Interviewer: The target is large ribosomal subunit protein bL9 (rplI) from Lachnospira eligens: MDVILLEDVKTLGKKGQIVKINDGYARNYVLPKKLGIEATAKNLNDLKLARKREEKEAAEELAAAKELAAKIKECTVTVSMKTGEGGRTFGTVSTKEVAEEAKKQLGLDIDKKKMKLDVPIKALGNYIIQIKLHKDVTAELTVKVVEK

The starting antibody Fv, numbered sequentially along each chain, is: VH: EVQLVESGGGLVQPGRSLRLSCTASGFTFSDHYMDWVRQAPGKGLEWVAEIRNKANSYITYYAESVKGRFTISRDDSKSIVYLQMNSLRTEDTALYYCARGYSTSWYRYFDYWGKGTTVTVSS VL: DIQMTQSPSSVSASVGDRVTITCRASQSISSYLNWYQQKPGKAPKLLIYDASSLQSGVPSRFSGSGSGTDFTLTISSLQPEDFASYFCQQSYDTPYTFGGGTKVEME

Predicted structure:
Amino acid sequence: MDVILLEDVKTLGKKGQIVKINDGYARNYVLPKKLGIEATAKNLNDLKLARKREEKEAAEELAAAKELAAKIKECTVTVSMKTGEGGRTFGTVSTKEVAEEAKKQLGLDIDKKKMKLDVPIKALGNYIIQIKLHKDVTAELTVKVVEK
Amino acid sequence: EVQLVESGGGLVQPGRSLRLSCTASGFTFSDHYMDWVRQAPGKGLEWVAEIRNKANSYITYYAESVKGRFTISRDDSKSIVYLQMNSLRTEDTALYYCARGYSTSWYRYFDYWGKGTTVTVSS
Amino acid sequence: DIQMTQSPSSVSASVGDRVTITCRASQSISSYLNWYQQKPGKAPKLLIYDASSLQSGVPSRFSGSGSGTDFTLTISSLQPEDFASYFCQQSYDTPYTFGGGTKVEME
């Protein structure tokens, strides 16, 4: 029986390979354990179509993330801090505050859990926040911190 | 309980614009794809547009009949999906359903539907 | 675009009858086919997804079969509440397309 492996199987081969195995072994172990499926013309075609759809969707997701990253690179979010005597600032600007202001000012819905600050925002000035949009795409958002 | 409530339908003249809204409740809105499906009077169902979730970068898709005229968008903080319909034509006359896209790795289907909002485009 | 051809366009049947509705895709869509029921004045309801998987809360008299281009919805013993319109829909690729519908009417 020809079987398409759905997982790496040490004694048989790698995921995605077509292997010829004993019918009894296929019917009593490999197929019931969902380690593979029979390599019929229908199953091969169905897997090809599923892979093609997944590849198309992955490519579209990556392209959208790159486009969004390019747009974010040109953006600036303004956040206010309270200042006290002598112009000293109090507290820090959180990723939550930045995400809220990005939505208000730019209409961007950014997951604060995907934001990374290299340096805590404790003073007025310009900062860059990294945003992970995709496993292969990181955007940079400029945050301008001004006096309230 | 999952609820989808459409609003913003009405009677408009050809060439005008309309914005539909769909307010969602009873589920984690930000995890789902959201779709618009329309049904002309006495006719079958026609898929119009889809917007995917944040994990999929909010990518949008459109039926050829509406591409360039309609824009789907969403506000995850308010659990609302929108359909901006520009340059309306008489053939856009339909009941517009908001549908929840169930999003697992292999399956896409519309498991919950609103009651729809009626758009009539007439001179 | 993937065209979905649904037949028949209508069927007259009695309670207890077996009803078979077919749907054909213009290209292979693997098993990415859904079936919906729509009663007059109501929104569509998902019956079957992935060609043959029964949605939660749907009676077992409904079944789906097929893969590739040819698909079938079967109602094994029609009940009074099953008089409705039925639509297939491919979910393989955008634009997602529906069949033209089948109206199941009381004879």

Designer: Every structure and outcome here comes from comparing computed predictions, with nothing measured.

Interviewer: The first mutant has heavy I to T at position 59 and light S to Y at position 31. The starting design has no reliable placement, so its contacts are unknown. Your verdict: tighter, looser, or the same binding?

Designer: The same, and predicted to be just as poor. The mutant finds no convincing site either, so the starting design remains the running best.

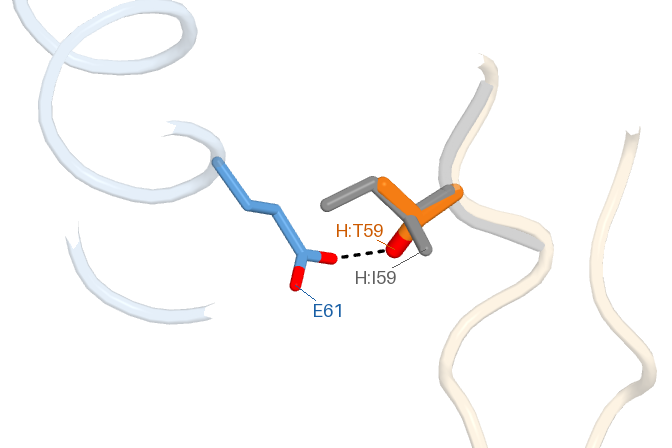
Heavy I to T at position 59 is overlaid near target E61, with the old side chain gray, the new one orange and target residues blue. Throughout, dashed lines are the polar contacts of just the one model drawn; the text follows the consensus of the predictions, so the two can differ.

Interviewer: Any binding benefit from heavy D to R at position 31, heavy I to T at position 59 and light D to S at position 93, again without known contacts?

Designer: No predicted benefit, and no harm. The placement is still too uncertain to interpret, and these mutations are dropped.

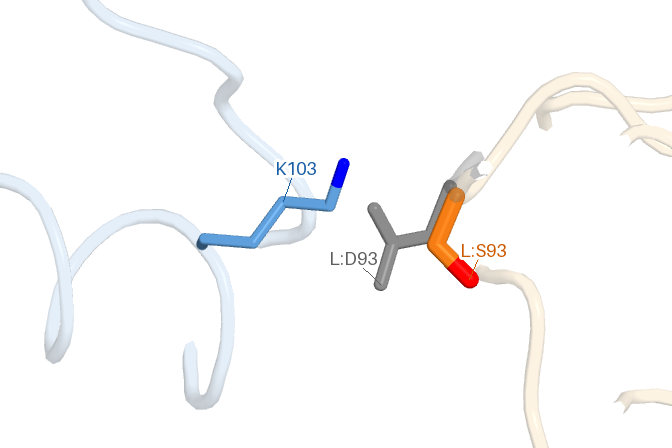
Light D to S at position 93 is overlaid near target K103.

Interviewer: Take heavy S to Y at position 57, heavy Y to S at position 102 and light S to Y at position 31. Which binds more strongly, this mutant or the unplaced running best?

Designer: The mutant is predicted to be far stronger and becomes the running best. Heavy Y57 rests against target E61, A64, A65 and L133, and hydrogen bonds to the L133 backbone. Light Y31 grazes target A50, while heavy S102 makes no lasting contact. The ring at heavy 57 plausibly supplies an anchor that serine is too small to provide, though its effect isn't isolated.

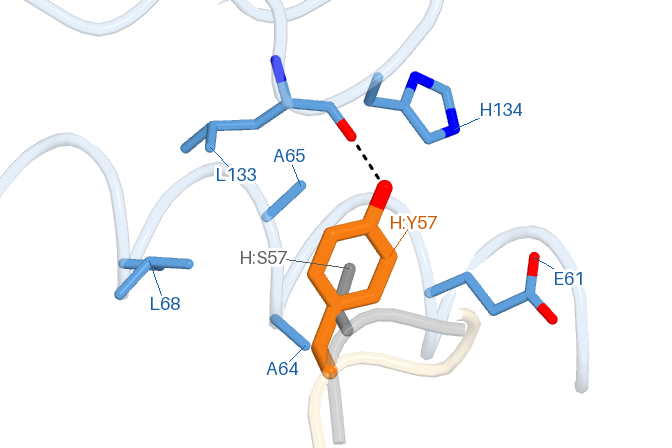
Heavy S to Y at position 57 is shown with target E61, A64, A65 and L133.

Interviewer: Next are heavy I to T at position 59 and light D to A at position 50. The isoleucine lies against target A64, and the aspartate has no regular partner. Which way does binding move, if at all?

Designer: Upward: predicted binding improves, and both mutations are kept. Heavy T59 only brushes target A64, and light A50 stays out of steady contact. Heavy W106 gains a backbone hydrogen bond with target R53 and leaves target E54. The interface may be settling differently, but the mutated residues' own contacts don't explain the gain.

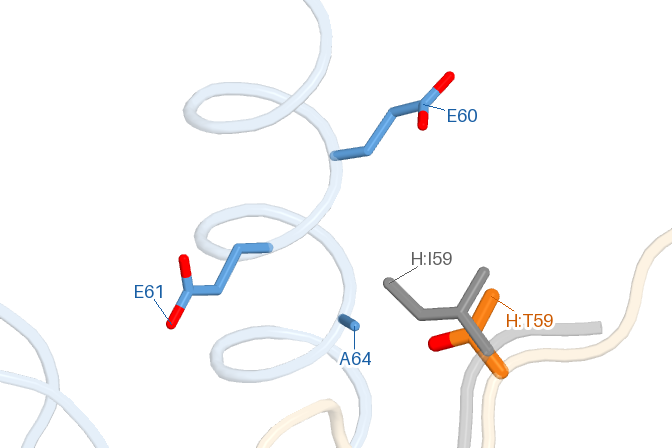
Heavy I to T at position 59 is shown with target E60, E61 and A64.

Interviewer: Heavy Y58 hydrogen bonds to target D109, and light Y32 leans on target A50 and R53. Could heavy Y to H at position 58 with light Y to F at position 32 give a tighter hold?

Designer: No, a far looser predicted hold, so both tyrosines stay. The mutant has no dependable placement. Histidine may fall short of target D109, and phenylalanine lacks the hydroxyl, but I can't separate their effects.

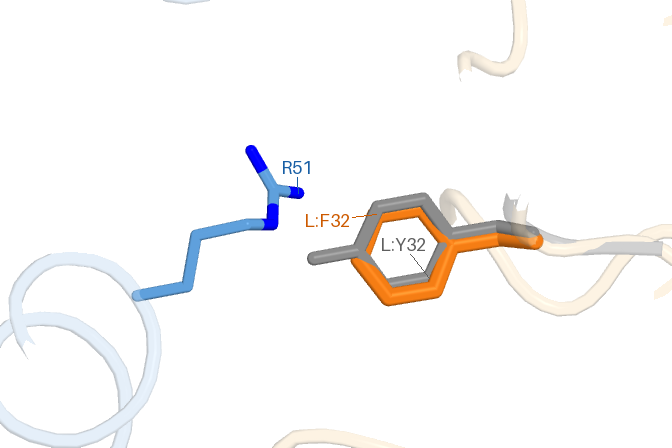
Light Y to F at position 32 is overlaid near target R51.

Interviewer: Heavy W106 has that backbone bond with target R53. Heavy R108 sits near the same positive residue and forms a salt bridge with target E57. Does heavy W to R at position 106 plus R to D at position 108 reduce affinity?

Designer: Yes, predicted affinity falls sharply, and the running best stands. No trustworthy contacts remain to inspect. Reversing the charge at heavy 108 could turn attraction to target E57 into repulsion.

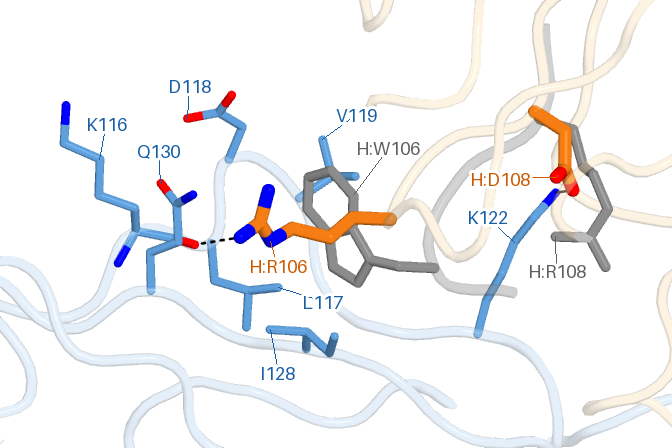
Heavy W to R at position 106 and R to D at position 108 are overlaid near target K116, D118, K122 and I128.

Interviewer: Now heavy W to R at position 106 comes with light Y to W at position 31 and light S to D at position 91. Heavy W106 and light S91 make backbone hydrogen bonds with target R53, while light Y31 currently has no stable contact. Tighter, looser, or the same?

Designer: Slightly tighter in the prediction, and all three carry forward. Both backbone bonds persist, and light W31 settles against target D46, L47 and A50, so its larger ring may help by covering more of the helix. Heavy R106 is tolerated here, which points suspicion for the previous loss toward heavy D108.

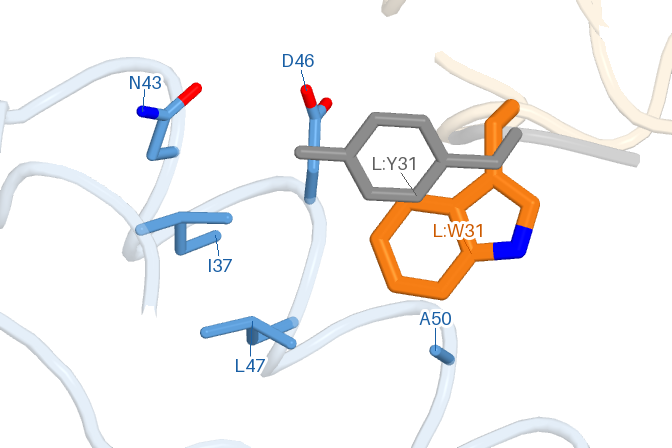
Light Y to W at position 31 is shown with target D46, L47 and A50.

Interviewer: Any benefit from heavy Y to V at position 57, heavy R to Y at position 106 and light Y to W at position 32? Heavy Y57 touches target E61, A64, A65 and the L133 backbone, heavy R106 bonds with target R53, and light Y32 meets target A50 and R53.

Designer: None. The set is a large predicted liability and is discarded. The antibody loses its defined position, perhaps because valine lacks tyrosine's reach and hydroxyl, or because tryptophan crowds light position 32.

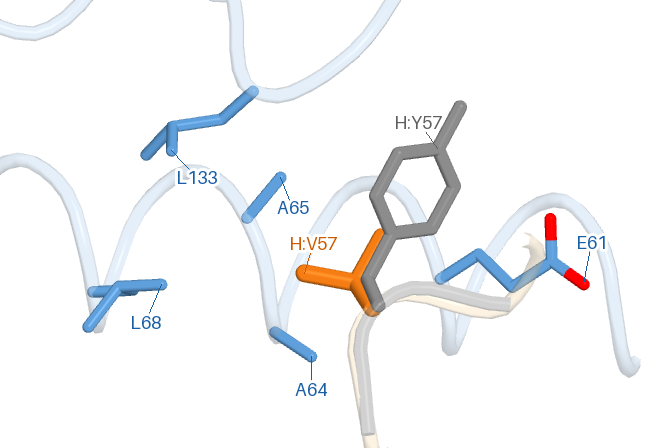
Heavy Y to V at position 57 is overlaid near target E61, A64, A65 and L133.

Interviewer: Rank heavy D to K at position 31, a CDR-H1 site with no consistent target contact, against the running best. Which binds more strongly?

Designer: Neither; their predictions look equivalent, so the aspartate stays. The lysine finds no partner either. Elsewhere, heavy R52 gains a salt bridge with target E60 and heavy K54 bonds to the target D109 backbone, while heavy S105 releases target R53 and E57. Those shifts may cancel.

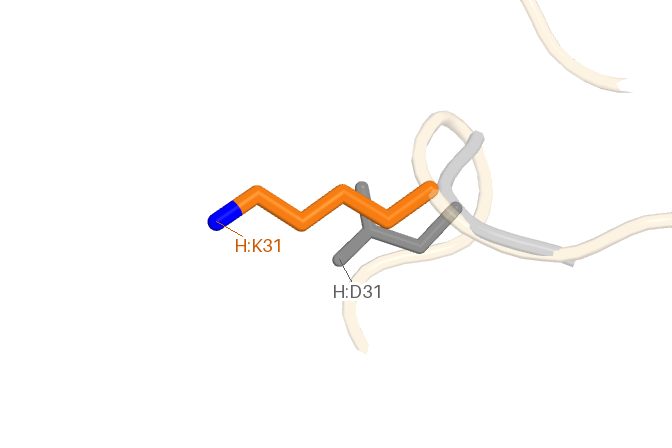
Heavy D to K at position 31 is shown with no target residue close enough to draw.

Interviewer: Consider heavy R to Y at position 52, S to R at position 105 and R to Y at position 108, with light W to F at position 31 and D to E at position 93. Heavy R52 pairs with target E57, heavy S105 contacts target R53 and E57, and heavy R108 skims R53. Light W31 covers target D46, L47 and A50, and light D93 pairs with target K56. What is the direction of any change?

Designer: Steeply downward: modelled binding deteriorates, no clear placement survives, and nothing is kept. Losing the heavy R52 salt bridge or crowding heavy position 105 could contribute, but five simultaneous mutations obscure the cause.

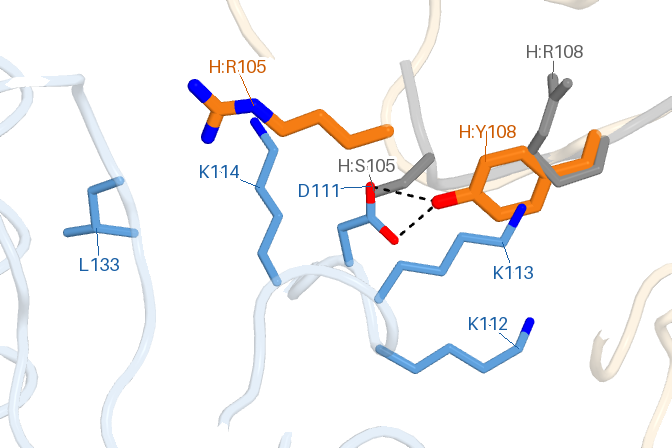
Heavy S to R at position 105 and R to Y at position 108 are overlaid near target D111, K112, K113, K114 and L133.

Interviewer: This mutant has heavy N to D at position 53, N to K at position 56 and Y to W at position 57, plus light S to D at position 52 and T to K at position 94. Heavy N56 grazes target E61, heavy Y57 contacts target E61, A64, A65 and L133, and the others lack steady partners. Could it hold tighter?

Designer: Yes, a slightly tighter hold is predicted, making it the running best. Heavy W57 nestles among target L68, I110, I131 and L133, keeping the bond to the L133 backbone. Heavy K56 forms a salt bridge with target E61, as light K94 does with target E57 and E60. Neither new aspartate engages, and heavy Y61 loses its hydrogen bond to target E60. Hydrophobic burial and charge pairing probably outweigh that loss.

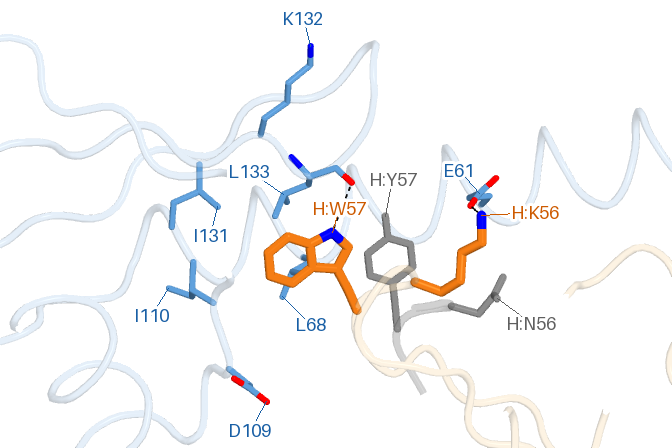
Heavy Y to W at position 57 and N to K at position 56 are shown with target E61, L68, I110, I131 and L133.

Interviewer: Heavy R52 pairs with target E57, and light D91 has a backbone bond with target R53. Does heavy R to Y at position 52 with light D to E at position 91 reduce affinity?

Designer: Yes, affinity is expected to decrease, so the running best stays. Light E91 adds a salt bridge with target R53, but heavy Y52 disengages, heavy W57 leaves target I110 and I131, and heavy K54 leaves target D111. Light D52 now pairs with target K34, and heavy R108 with target E57, though close to the like-charged R53. The new charge pairs apparently don't repay the losses in CDR-H2.

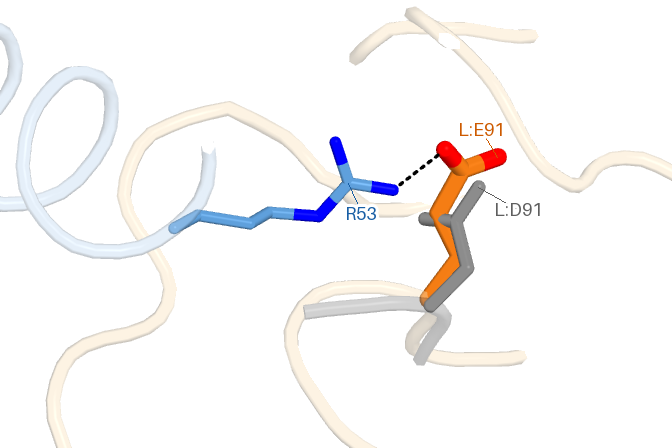
Light D to E at position 91 is shown with target R53.

Interviewer: What about heavy A to D at position 55, light A to Y at position 50 and light D to E at position 93? Neither alanine has a steady contact, while light D93 lies against target K56 in a salt bridge. Tighter, looser, or the same?

Designer: About the same, as computed, and none is adopted. Light E93 preserves the bridge, heavy D55 just reaches target K114, and light Y50 stays unengaged. Light W31 picks up target I37, while heavy K54, Y58 and S105 lose some packing. Either acid seems able to serve target K56.

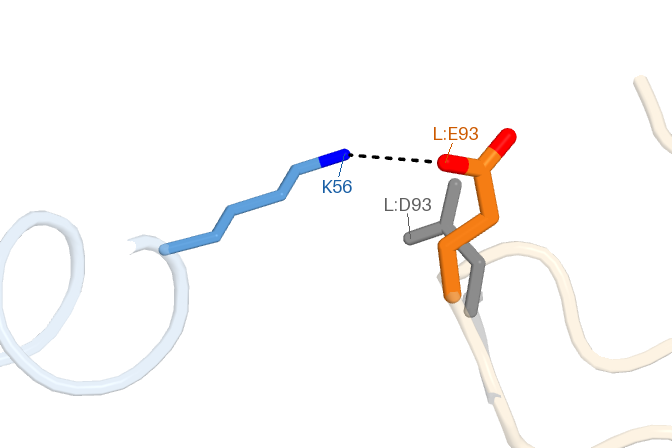
Light D to E at position 93 is shown with target K56.

Interviewer: Any benefit from light S to E at position 53 and light Y to W at position 96, where neither old residue consistently meets the target?

Designer: No predicted benefit or harm, so the running best is unchanged. Light E53 brushes target K34, and light W96 skims target R53 and E57, probably too lightly to matter.

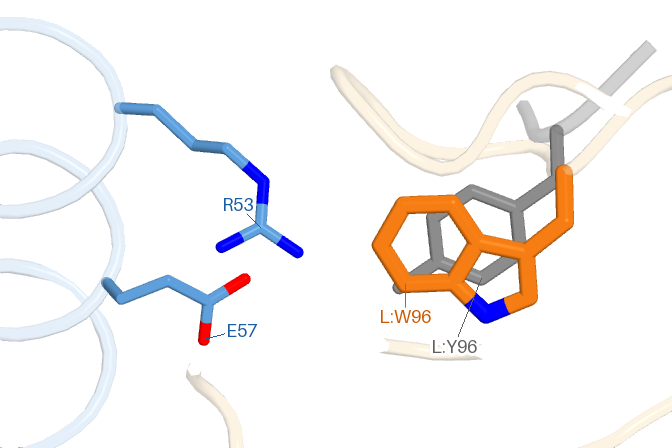
Light Y to W at position 96 is shown with target R53 and E57.

Interviewer: Which design is best overall?

Designer: The mutant that introduces heavy W57, with a confidently modelled interface and far better predicted binding than the start. It carries heavy D53, K56, W57, T59, S102 and R106, and light W31, A50, D52, D91 and K94: VH: EVQLVESGGGLVQPGRSLRLSCTASGFTFSDHYMDWVRQAPGKGLEWVAEIRDKAKWYTTYYAESVKGRFTISRDDSKSIVYLQMNSLRTEDTALYYCARGSSTSRYRYFDYWGKGTTVTVSS VL: DIQMTQSPSSVSASVGDRVTITCRASQSISWYLNWYQQKPGKAPKLLIYAADSLQSGVPSRFSGSGSGTDFTLTISSLQPEDFASYFCQQDYDKPYTFGGGTKVEME

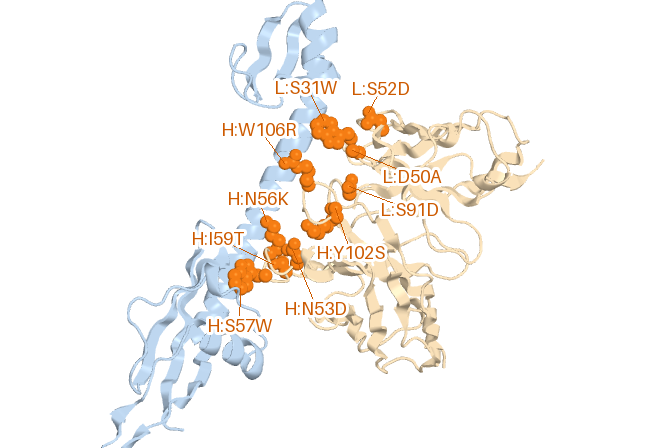
The final complex shows the target in pale blue and the binder in pale orange, with side chains that differ from the start as orange spheres.

Interviewer: What does this target want from a binder?

Designer: The predictions favor a large, hydrogen-bonding aromatic at heavy 57 for the hydrophobic patch around target L133, and aromatics at light 31, 32 and 92 along the target helix from D46 to R53. They favor positive side chains at heavy 52, 54 and 56 and light 94, facing target E57, E60, E61 and D109, and an acid at light 93 for target K56. Heavy Y58 also bonds to target D109, while backbone hydrogen bonds tie target R53 to heavy 105 and 106 and light 91 and 92.

They argue against tyrosine at heavy 52, valine at heavy 57, an acid at heavy 108, and replacing heavy Y58 or light Y32, although each warning comes from mutations made in combination.